# Changing a minibinder against a nucleotidyltransferase family protein

The target is a nucleotidyltransferase family protein from *Negativicoccus succinicivorans*.

Target sequence: MRTLSLSEIKERIIPVCEKYDIPEVYIFGSYADGTARPDSDVDLIIDSTNVQGYLHLIKIKNSMEEQLGKKVDIVTLNALRENANKIFSQEVSKLAKPIFKKEEDRAGKAFGDERVSARGHIPK

Starting binder sequence: NLTKAVVMFLLKILFIVSEIGLDDEEFEAAEKMLESFIKNEKFSKKIKEMFSSTLKYVKKKRKKKQQ

Predicted starting complex, target first:
Amino acid sequence: MRTLSLSEIKERIIPVCEKYDIPEVYIFGSYADGTARPDSDVDLIIDSTNVQGYLHLIKIKNSMEEQLGKKVDIVTLNALRENANKIFSQEVSKLAKPIFKKEEDRAGKAFGDERVSARGHIPK
Amino acid sequence: NLTKAVVMFLLKILFIVSEIGLDDEEFEAAEKMLESFIKNEKFSKKIKEMFSSTLKYVKKKRKKKQQ
């Protein structure tokens, strides 16, 4: 019955993100703007690239709720993309904060561009 | 502030439509509500465009459910 900090939310969702291979999560709503109360929902946007249908998404939502002890509302990046409104996407990006990114992918791209110093190109 | 409130509201609509699902009466109510907001001249053009794109999304999901 307490508000969570953003770092607590991050730490608790990591196992779910690993289990379901979720590349990226953003937080929005009262937790993102600092107005959360003990009964506030945790509002998340997830990269649903690896989500395999509606039942899979329900399992993710339930797992997030179990780890956080809070009601969780999930919007997928696919739903935002299907909305196809640039203004809406821009405003969402102002409200949402990144809270999880798959470190392996990010670390690989930040370091592991092959020989960036060599020519700044990636051989394909 | 009004833009933020609208964005938050529309994110909740996207959540409900995409993840919880609606029955036909609920779809119709959501569509009617969005249609009335689009006609409301107190909203800016930018806000009305966000309502319009969300209405299109809701209609698309309603059709997909009927398949």

All structures and binding outcomes here are computed predictions, and none has been checked by experiment.

## Step 1. Leu10 to Ala and Thr54 to Leu

In the binder's first helix, Leu10 rests against target Phe88. In its third, Thr54 hydrogen-bonds to target Asn83. Modelling Leu10 to Ala together with Thr54 to Leu suggests poorer binding, so the starting sequence remains the working design.

The variant cannot be placed reliably on the target. Alanine offers less nonpolar surface and leucine lacks a hydroxyl, so either change could be responsible.

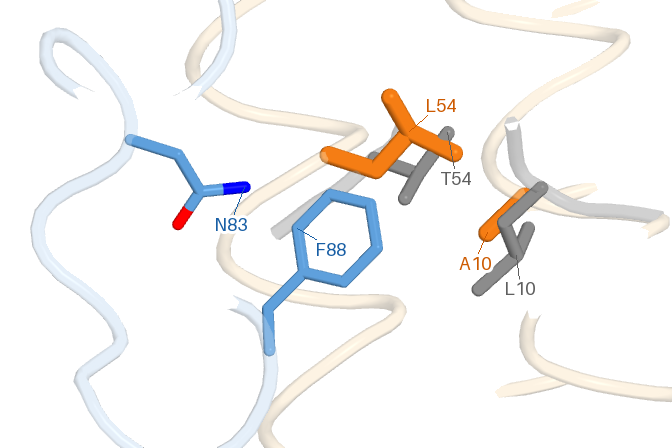
Leu10 to Ala and Thr54 to Leu, with old side chains in gray, new ones in orange, and target Asn83 and Phe88 in blue. Dashes in these pictures mark polar contacts in a single prediction; the text counts only contacts that most of the models share.

## Step 2. Glu31 to Val

Glu31, in the binder's second helix, has no lasting contact with the target. Relative to the working design, Glu31 to Val makes little difference to the predicted association. Valine finds no partner either, which probably explains why. The change is not kept.

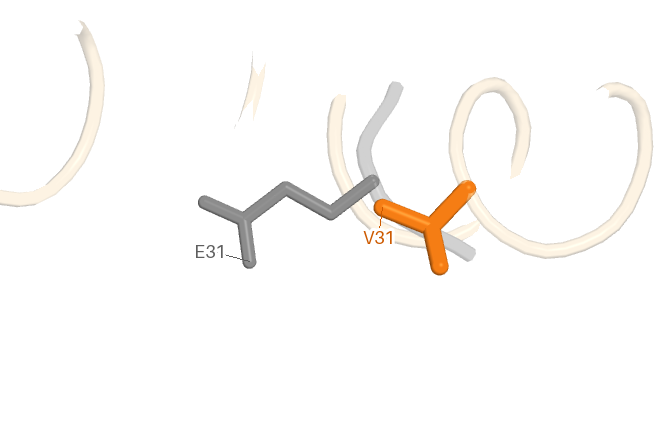
Glu31 to Val, with no target residue near enough to draw.

## Step 3. Leu14 to Phe

Binder Leu14, in the first helix, lies against target Leu80 and Phe88. There is reason to expect that Leu14 to Phe makes binding neither stronger nor weaker, and leucine stays.

The ring keeps both partners and also reaches target Val75, Ala79 and Asn83. Other contacts shift, with binder Lys60 gaining a hydrogen bond to target Asn83 and binder Ser53 losing one. The gains and losses may cancel.

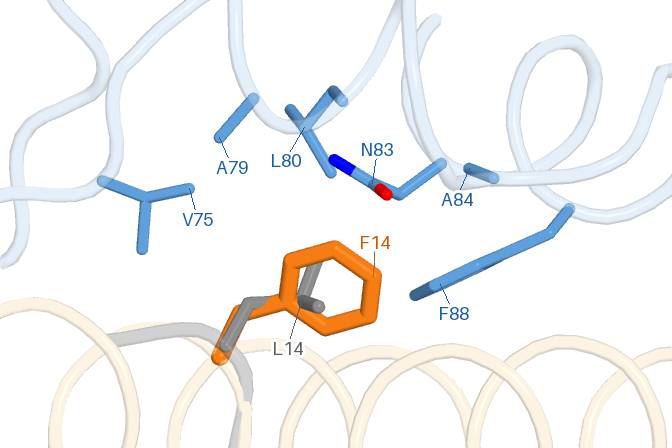
Leu14 to Phe among target Val75, Ala79, Leu80, Asn83, Ala84 and Phe88.

## Step 4. Thr3 to Ile

Near the start of the first helix, binder Thr3 touches target Glu91. Thr3 to Ile is predicted to leave binding essentially unchanged. Isoleucine meets the same glutamate, and extra hydrocarbon presumably gains little beside a charged residue. Threonine is retained.

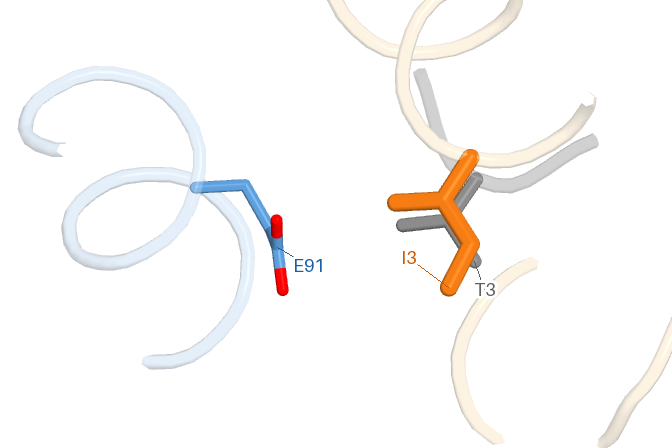
Thr3 to Ile beside target Glu91.

## Step 5. Leu14 to Phe and Phe15 to Leu

This step swaps two binder neighbours: Leu14, which contacts target Leu80 and Phe88, and Phe15, which contacts target Lys61, Asp73 and Ile74. Against the working design, the pair is computed to be about equivalent, and it is set aside.

Phe14 again spreads over more of the target, while Leu15 keeps target Asp73 and Ile74 but loses Lys61. Binder Thr54 also loses its hydrogen bond. At least alongside Phe14, a ring at position 15 appears dispensable.

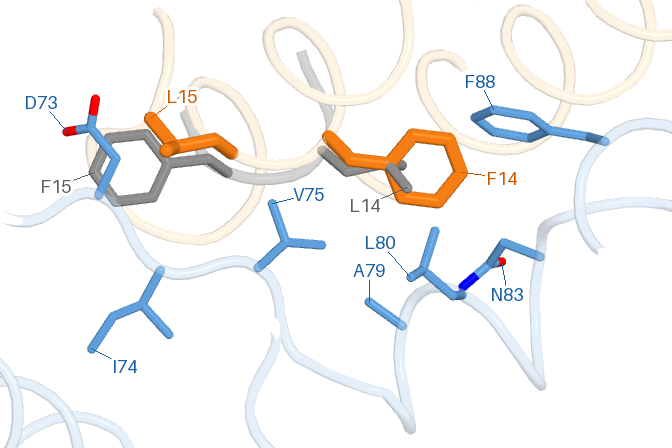
Leu14 to Phe and Phe15 to Leu near target Asp73, Ile74, Leu80 and Phe88.

## Step 6. Thr54 to Leu

Binder Thr54, the hydrogen-bond partner of target Asn83, now changes alone. Predicted affinity after Thr54 to Leu is reduced, and the change is discarded.

No dependable bound arrangement emerges. The missing hydroxyl, the added bulk or both may be at fault. This change is enough to account for a loss like that in step 1, though the effect of Leu10 to Ala remains unknown.

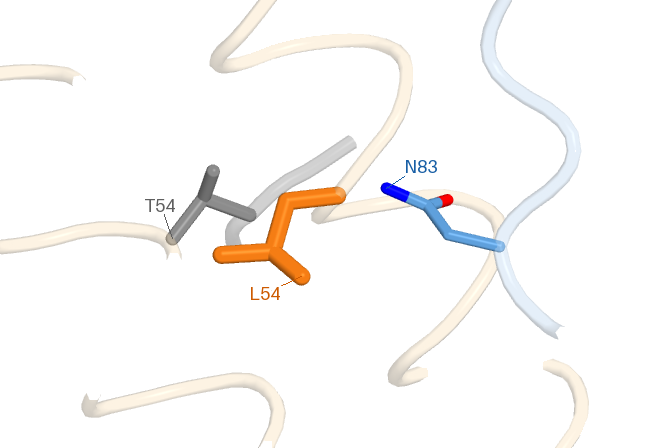
Thr54 to Leu beside target Asn83.

## Step 7. Phe15 to Arg

The ring of binder Phe15 lies against target Lys61, Asp73 and Ile74, two of which are charged. Evaluating Phe15 to Arg suggests better binding, and this variant becomes the working design.

Arginine keeps contact with target Asp73 and Ile74 and adds a salt bridge to Asp73. Meanwhile, binder Lys12 loses its salt bridges to target Asp43 and Asp73. Arginine probably suits this patch because its long stem can pack while its positive tip pairs with the carboxylate.

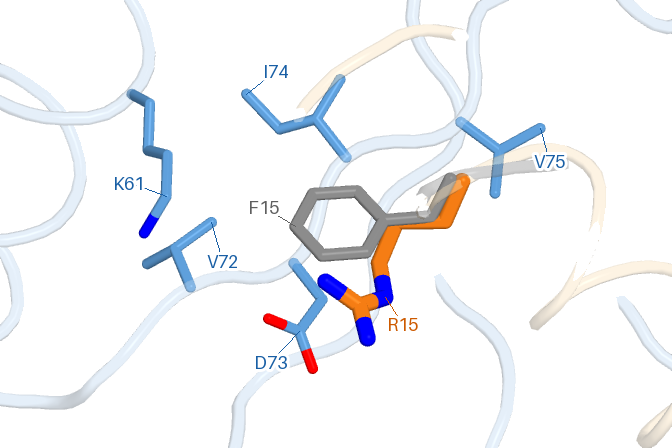
Phe15 to Arg with target Lys61, Val72, Asp73, Ile74 and Val75.

## Step 8. Ser18 to Asp

Binder Ser18, late in the first helix, only grazes target Tyr54 and Ala79. Relative to the working design, Ser18 to Asp weakens the predicted association, so serine stays.

Aspartate brushes the same residues and target Thr76, and binder Lys46 loses contact with target Glu91. These small shifts explain little. One possibility is that a larger, charged group is costly where it finds no partner.

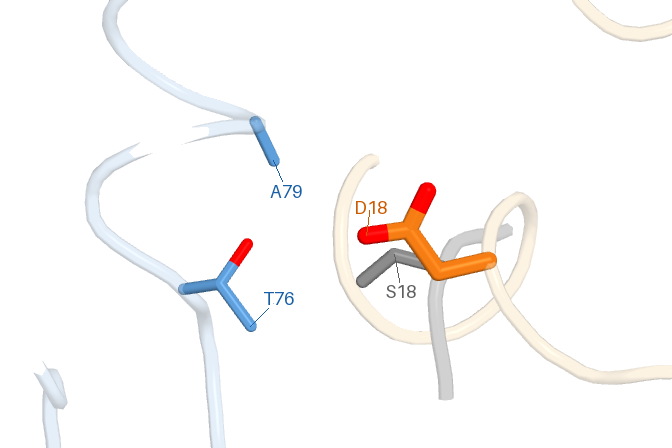
Ser18 to Asp near target Thr76 and Ala79.

## Step 9. Glu19 to Asn

Binder Glu19, also in the first helix, hydrogen-bonds through its backbone to target Tyr54 and leans on target Lys61. Glu19 to Asn can be expected to make binding neither stronger nor weaker, and the working design stands.

Asparagine only skims target Tyr54, but binder Ile20 now settles against that ring, perhaps making up for the lost contacts.

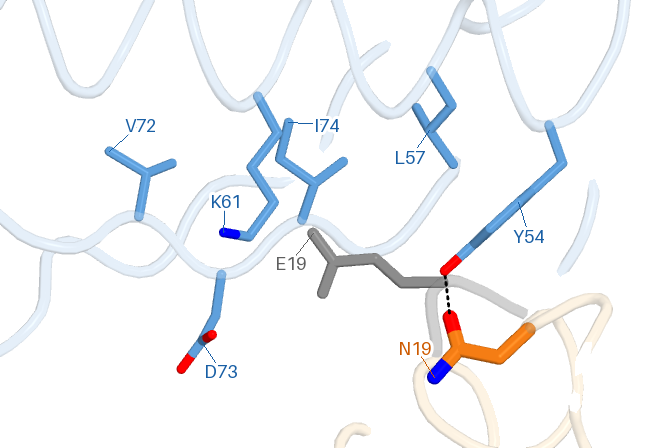
Glu19 to Asn near target Tyr54, Leu57, Lys61 and Ile74.

## Step 10. Ser18 to Asp and Tyr57 to Glu

Binder Ser18 lightly touches target Tyr54 and Ala79, while binder Tyr57, in the third helix, covers target Glu82 and Asn83. Ser18 to Asp with Tyr57 to Glu greatly weakens modelled binding, and neither is kept.

The variant's position on the target is uncertain. Because the loss exceeds that from Asp18 alone, Glu57 probably adds harm, plausibly by replacing a broad ring with a negative charge beside target Glu82.

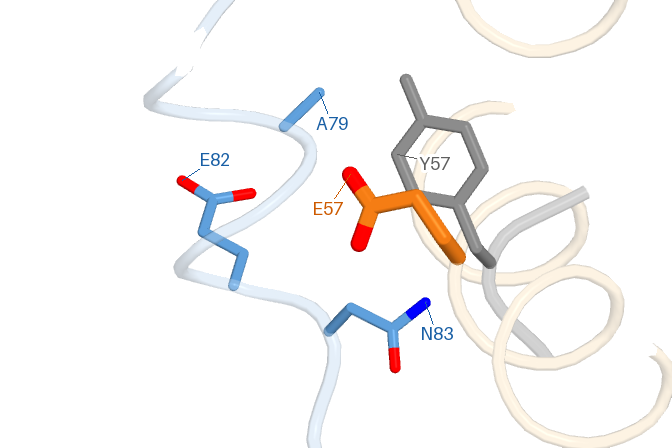
Tyr57 to Glu with target Ala79, Glu82 and Asn83.

## Step 11. Thr3 to Gln and Leu11 to Phe

In the binder's first helix, Thr3 meets target Glu91, and Leu11 nestles among target Phe28, Phe88 and Val92. Compared with the working design, Thr3 to Gln with Leu11 to Phe gives much weaker predicted binding and is dropped.

No convincing complex is obtained. Phenylalanine may overfill the nonpolar pocket, but an effect of glutamine cannot be excluded.

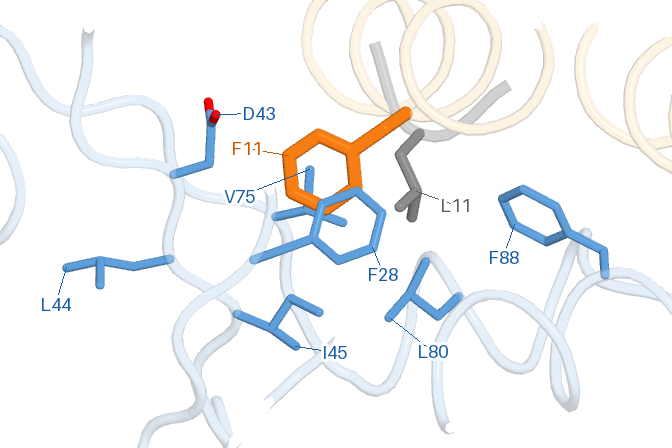
Leu11 to Phe among target Phe28, Val75, Leu80 and Phe88.

## Step 12. Leu11 to Ile and Arg15 to Met

Binder Leu11 sits among target Phe28, Phe88 and Val92, and binder Arg15 pairs with target Asp73 and touches Ile74. Computed affinity after Leu11 to Ile and Arg15 to Met is sharply reduced, so both are rejected.

Isoleucine keeps leucine's partners and adds target Val75, which is also methionine's only contact. Binder Lys12 regains its salt bridge to target Asp73. Losing arginine's interactions is a likely cost, and isoleucine's branching near the backbone may be another, but the two are not separated here.

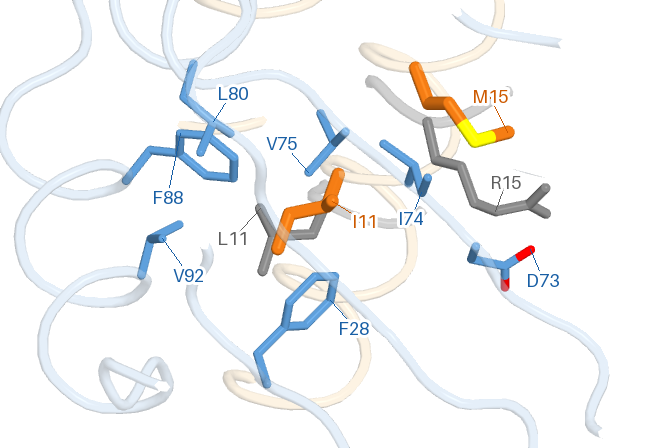
Leu11 to Ile and Arg15 to Met with target Phe28, Asp73, Ile74, Val75, Phe88 and Val92.

## Step 13. Glu19 to Lys and Tyr57 to Arg

Binder Glu19 contacts target Tyr54 and Lys61, and binder Tyr57 lies over target Glu82 and Asn83. Modelling Glu19 to Lys with Tyr57 to Arg suggests far poorer binding, and the working design is unchanged.

The new contacts cannot be assigned with confidence. Binder Lys19 might repel target Lys61. Alternatively, the tyrosine ring may matter, since replacements of either charge accompany large losses, although always with a second change.

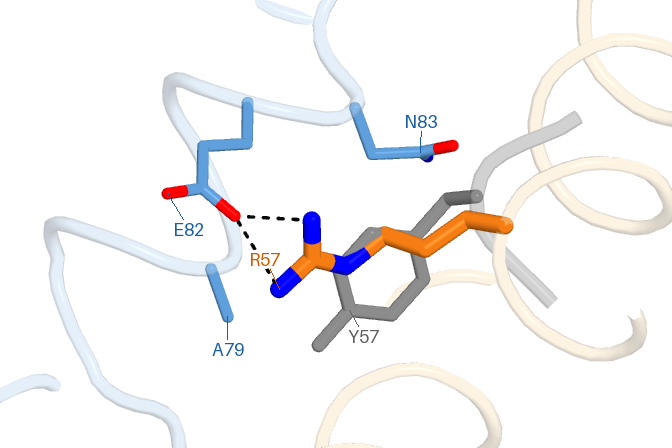
Tyr57 to Arg with target Ala79, Glu82 and Asn83.

## Step 14. Ser18 to Val

Binder Ser18 makes only glancing contact with target Tyr54 and Ala79. There is reason to expect that Ser18 to Val makes binding much weaker, and serine is again retained.

The variant has no well-defined place on the target. Charged aspartate and nonpolar valine are both unfavorable here and both larger than serine, which suggests that space is tight.

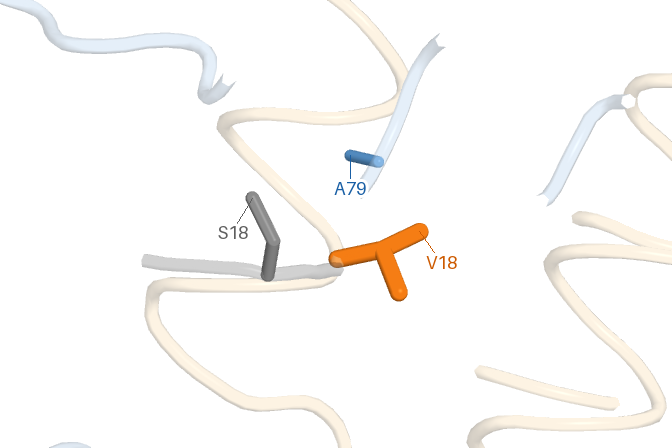
Ser18 to Val near target Ala79, with the variant laid onto the earlier design's pose.

## Step 15. Glu49 to Ser

In the third helix, binder Glu49 hydrogen-bonds to target Asn85 through its backbone alone. Glu49 to Ser is predicted to strengthen binding, and it joins Arg15 in the working design.

Serine preserves the backbone bond and adds one from its side chain to the same asparagine. Its short reach probably puts the hydroxyl just where a partner already close to the backbone can use it.

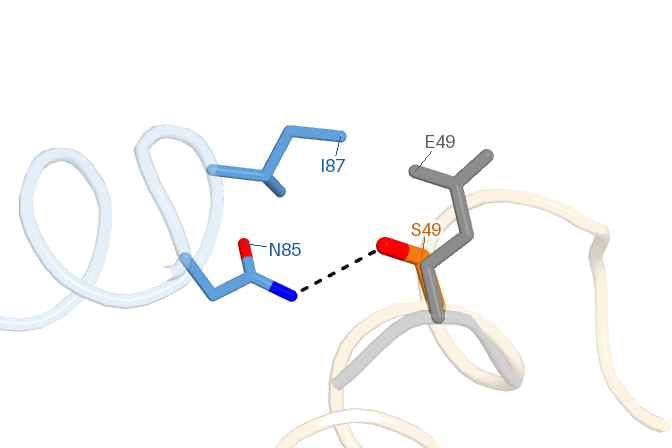
Glu49 to Ser beside target Asn85 and Ile87.

## Step 16. Arg15 to Phe and Glu41 to Asp

Binder Arg15 forms a salt bridge with target Asp73 and touches Ile74, whereas Glu41, in a binder loop, has no regular target partner. Against the working design, Arg15 to Phe with Glu41 to Asp is computed to bind more weakly and is not adopted.

Phenylalanine touches both target residues but cannot pair charges, and binder Lys12 resumes that role. Binder Asp41 stays out of the interface. Read with step 7, this points to the loss of arginine as the likely cause.

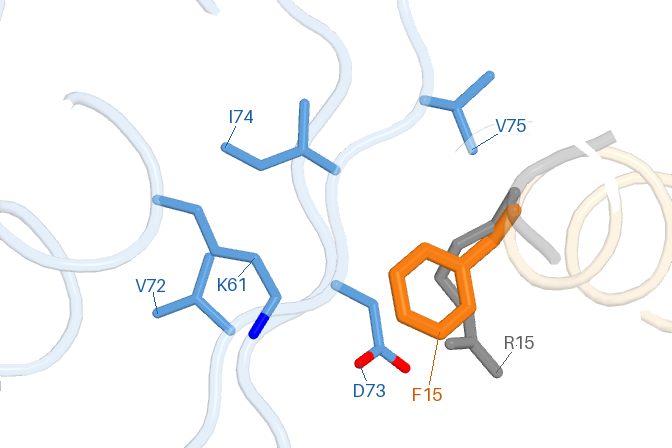
Arg15 to Phe with target Lys61, Val72, Asp73, Ile74 and Val75.

## Step 17. Glu19 to Asn and Lys60 to Arg

In the current working design, binder Glu19 only brushes target Tyr54 and Lys61, and binder Lys60, in the third helix, makes no persistent target contact. Predicted affinity after Glu19 to Asn and Lys60 to Arg is improved, and both are carried forward.

Each new side chain hydrogen-bonds to the target's backbone, Asn19 at Ile74 and Arg60 at Glu82, which may help anchor both helices. Asn19 alone is neutral in step 9, but there it lacks this bond and the binder lacks Ser49, so neither change can take sole credit.

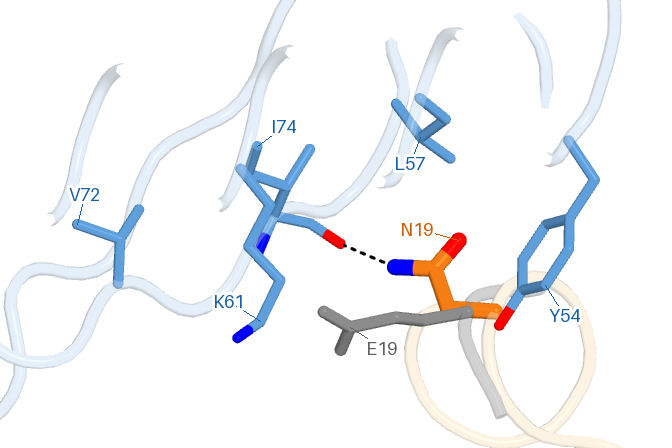
Glu19 to Asn with target Tyr54, Leu57, Lys61, Val72 and Ile74.

## Step 18. Asn19 to Leu and Arg60 to Asp

Binder Asn19 and Arg60 bond to the backbone of target Ile74 and Glu82, respectively. Evaluating Asn19 to Leu with Arg60 to Asp suggests roughly unchanged binding, so Asn19 and Arg60 stay.

Leu19 rests on target Leu57 and bonds through its backbone to target Tyr54, while Asp60 has no lasting partner. Leucine's contacts may offset the lost hydrogen bonds, which appear not to be indispensable.

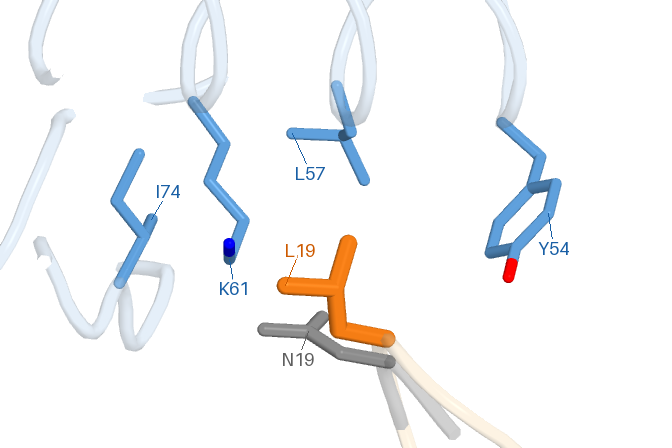
Asn19 to Leu with target Tyr54, Leu57, Lys61 and Ile74.

## The resulting design

The best design is that of step 17, which carries Phe15 to Arg, Glu19 to Asn, Glu49 to Ser and Lys60 to Arg. It is predicted to bind far better than the starting design, and its interface is modelled with confidence.

Final binder sequence: NLTKAVVMFLLKILRIVSNIGLDDEEFEAAEKMLESFIKNEKFSKKIKSMFSSTLKYVKRKRKKKQQ

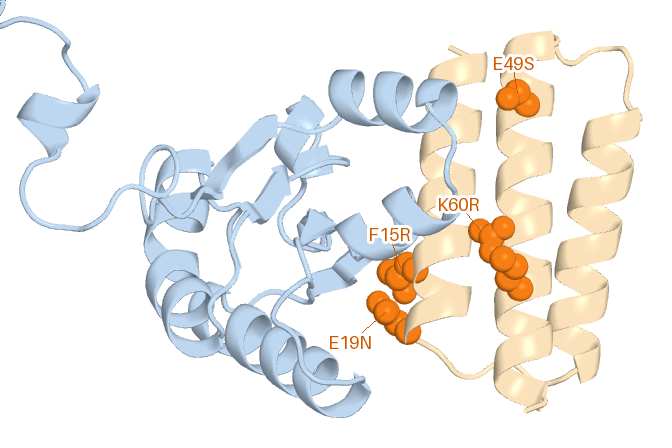
The final complex, with the target in pale blue, the binder in pale orange and the side chains that differ from the start as orange spheres.

## What this target wants from a binder

The predictions favor a nonpolar face on the binder's first helix, where Val7, Met8, Leu10, Leu11 and Leu14 together cover target Phe28, Val75, Leu80, Phe88, Val92 and Leu95. From the third helix, Met50 adds contact with target Ile87 and Phe88. A larger residue at binder position 14 or a more nonpolar one at position 3 brings no predicted benefit.

The computed gains come from polar groups around this core. The best supported are arginine at binder position 15, paired with target Asp73, and serine at position 49, bonded to target Asn85. The small hydroxyl side chains of binder Ser53 and Thr54 engage target Asn83, with the binder's Tyr57 ring alongside. Binder Lys4, Lys46 and Lys61 form salt bridges with target Asp33, Glu91 and Glu82, respectively, though no step tests them. Binder Asn19 and Arg60 help as a pair, but leucine and aspartate together serve about as well.

The predictions argue against enlarging binder Ser18, even though it scarcely meets the target, and against leucine at position 54. They also favor keeping Arg15 and, less certainly, Leu11 and Tyr57, whose replacements accompany large losses but are never tried alone.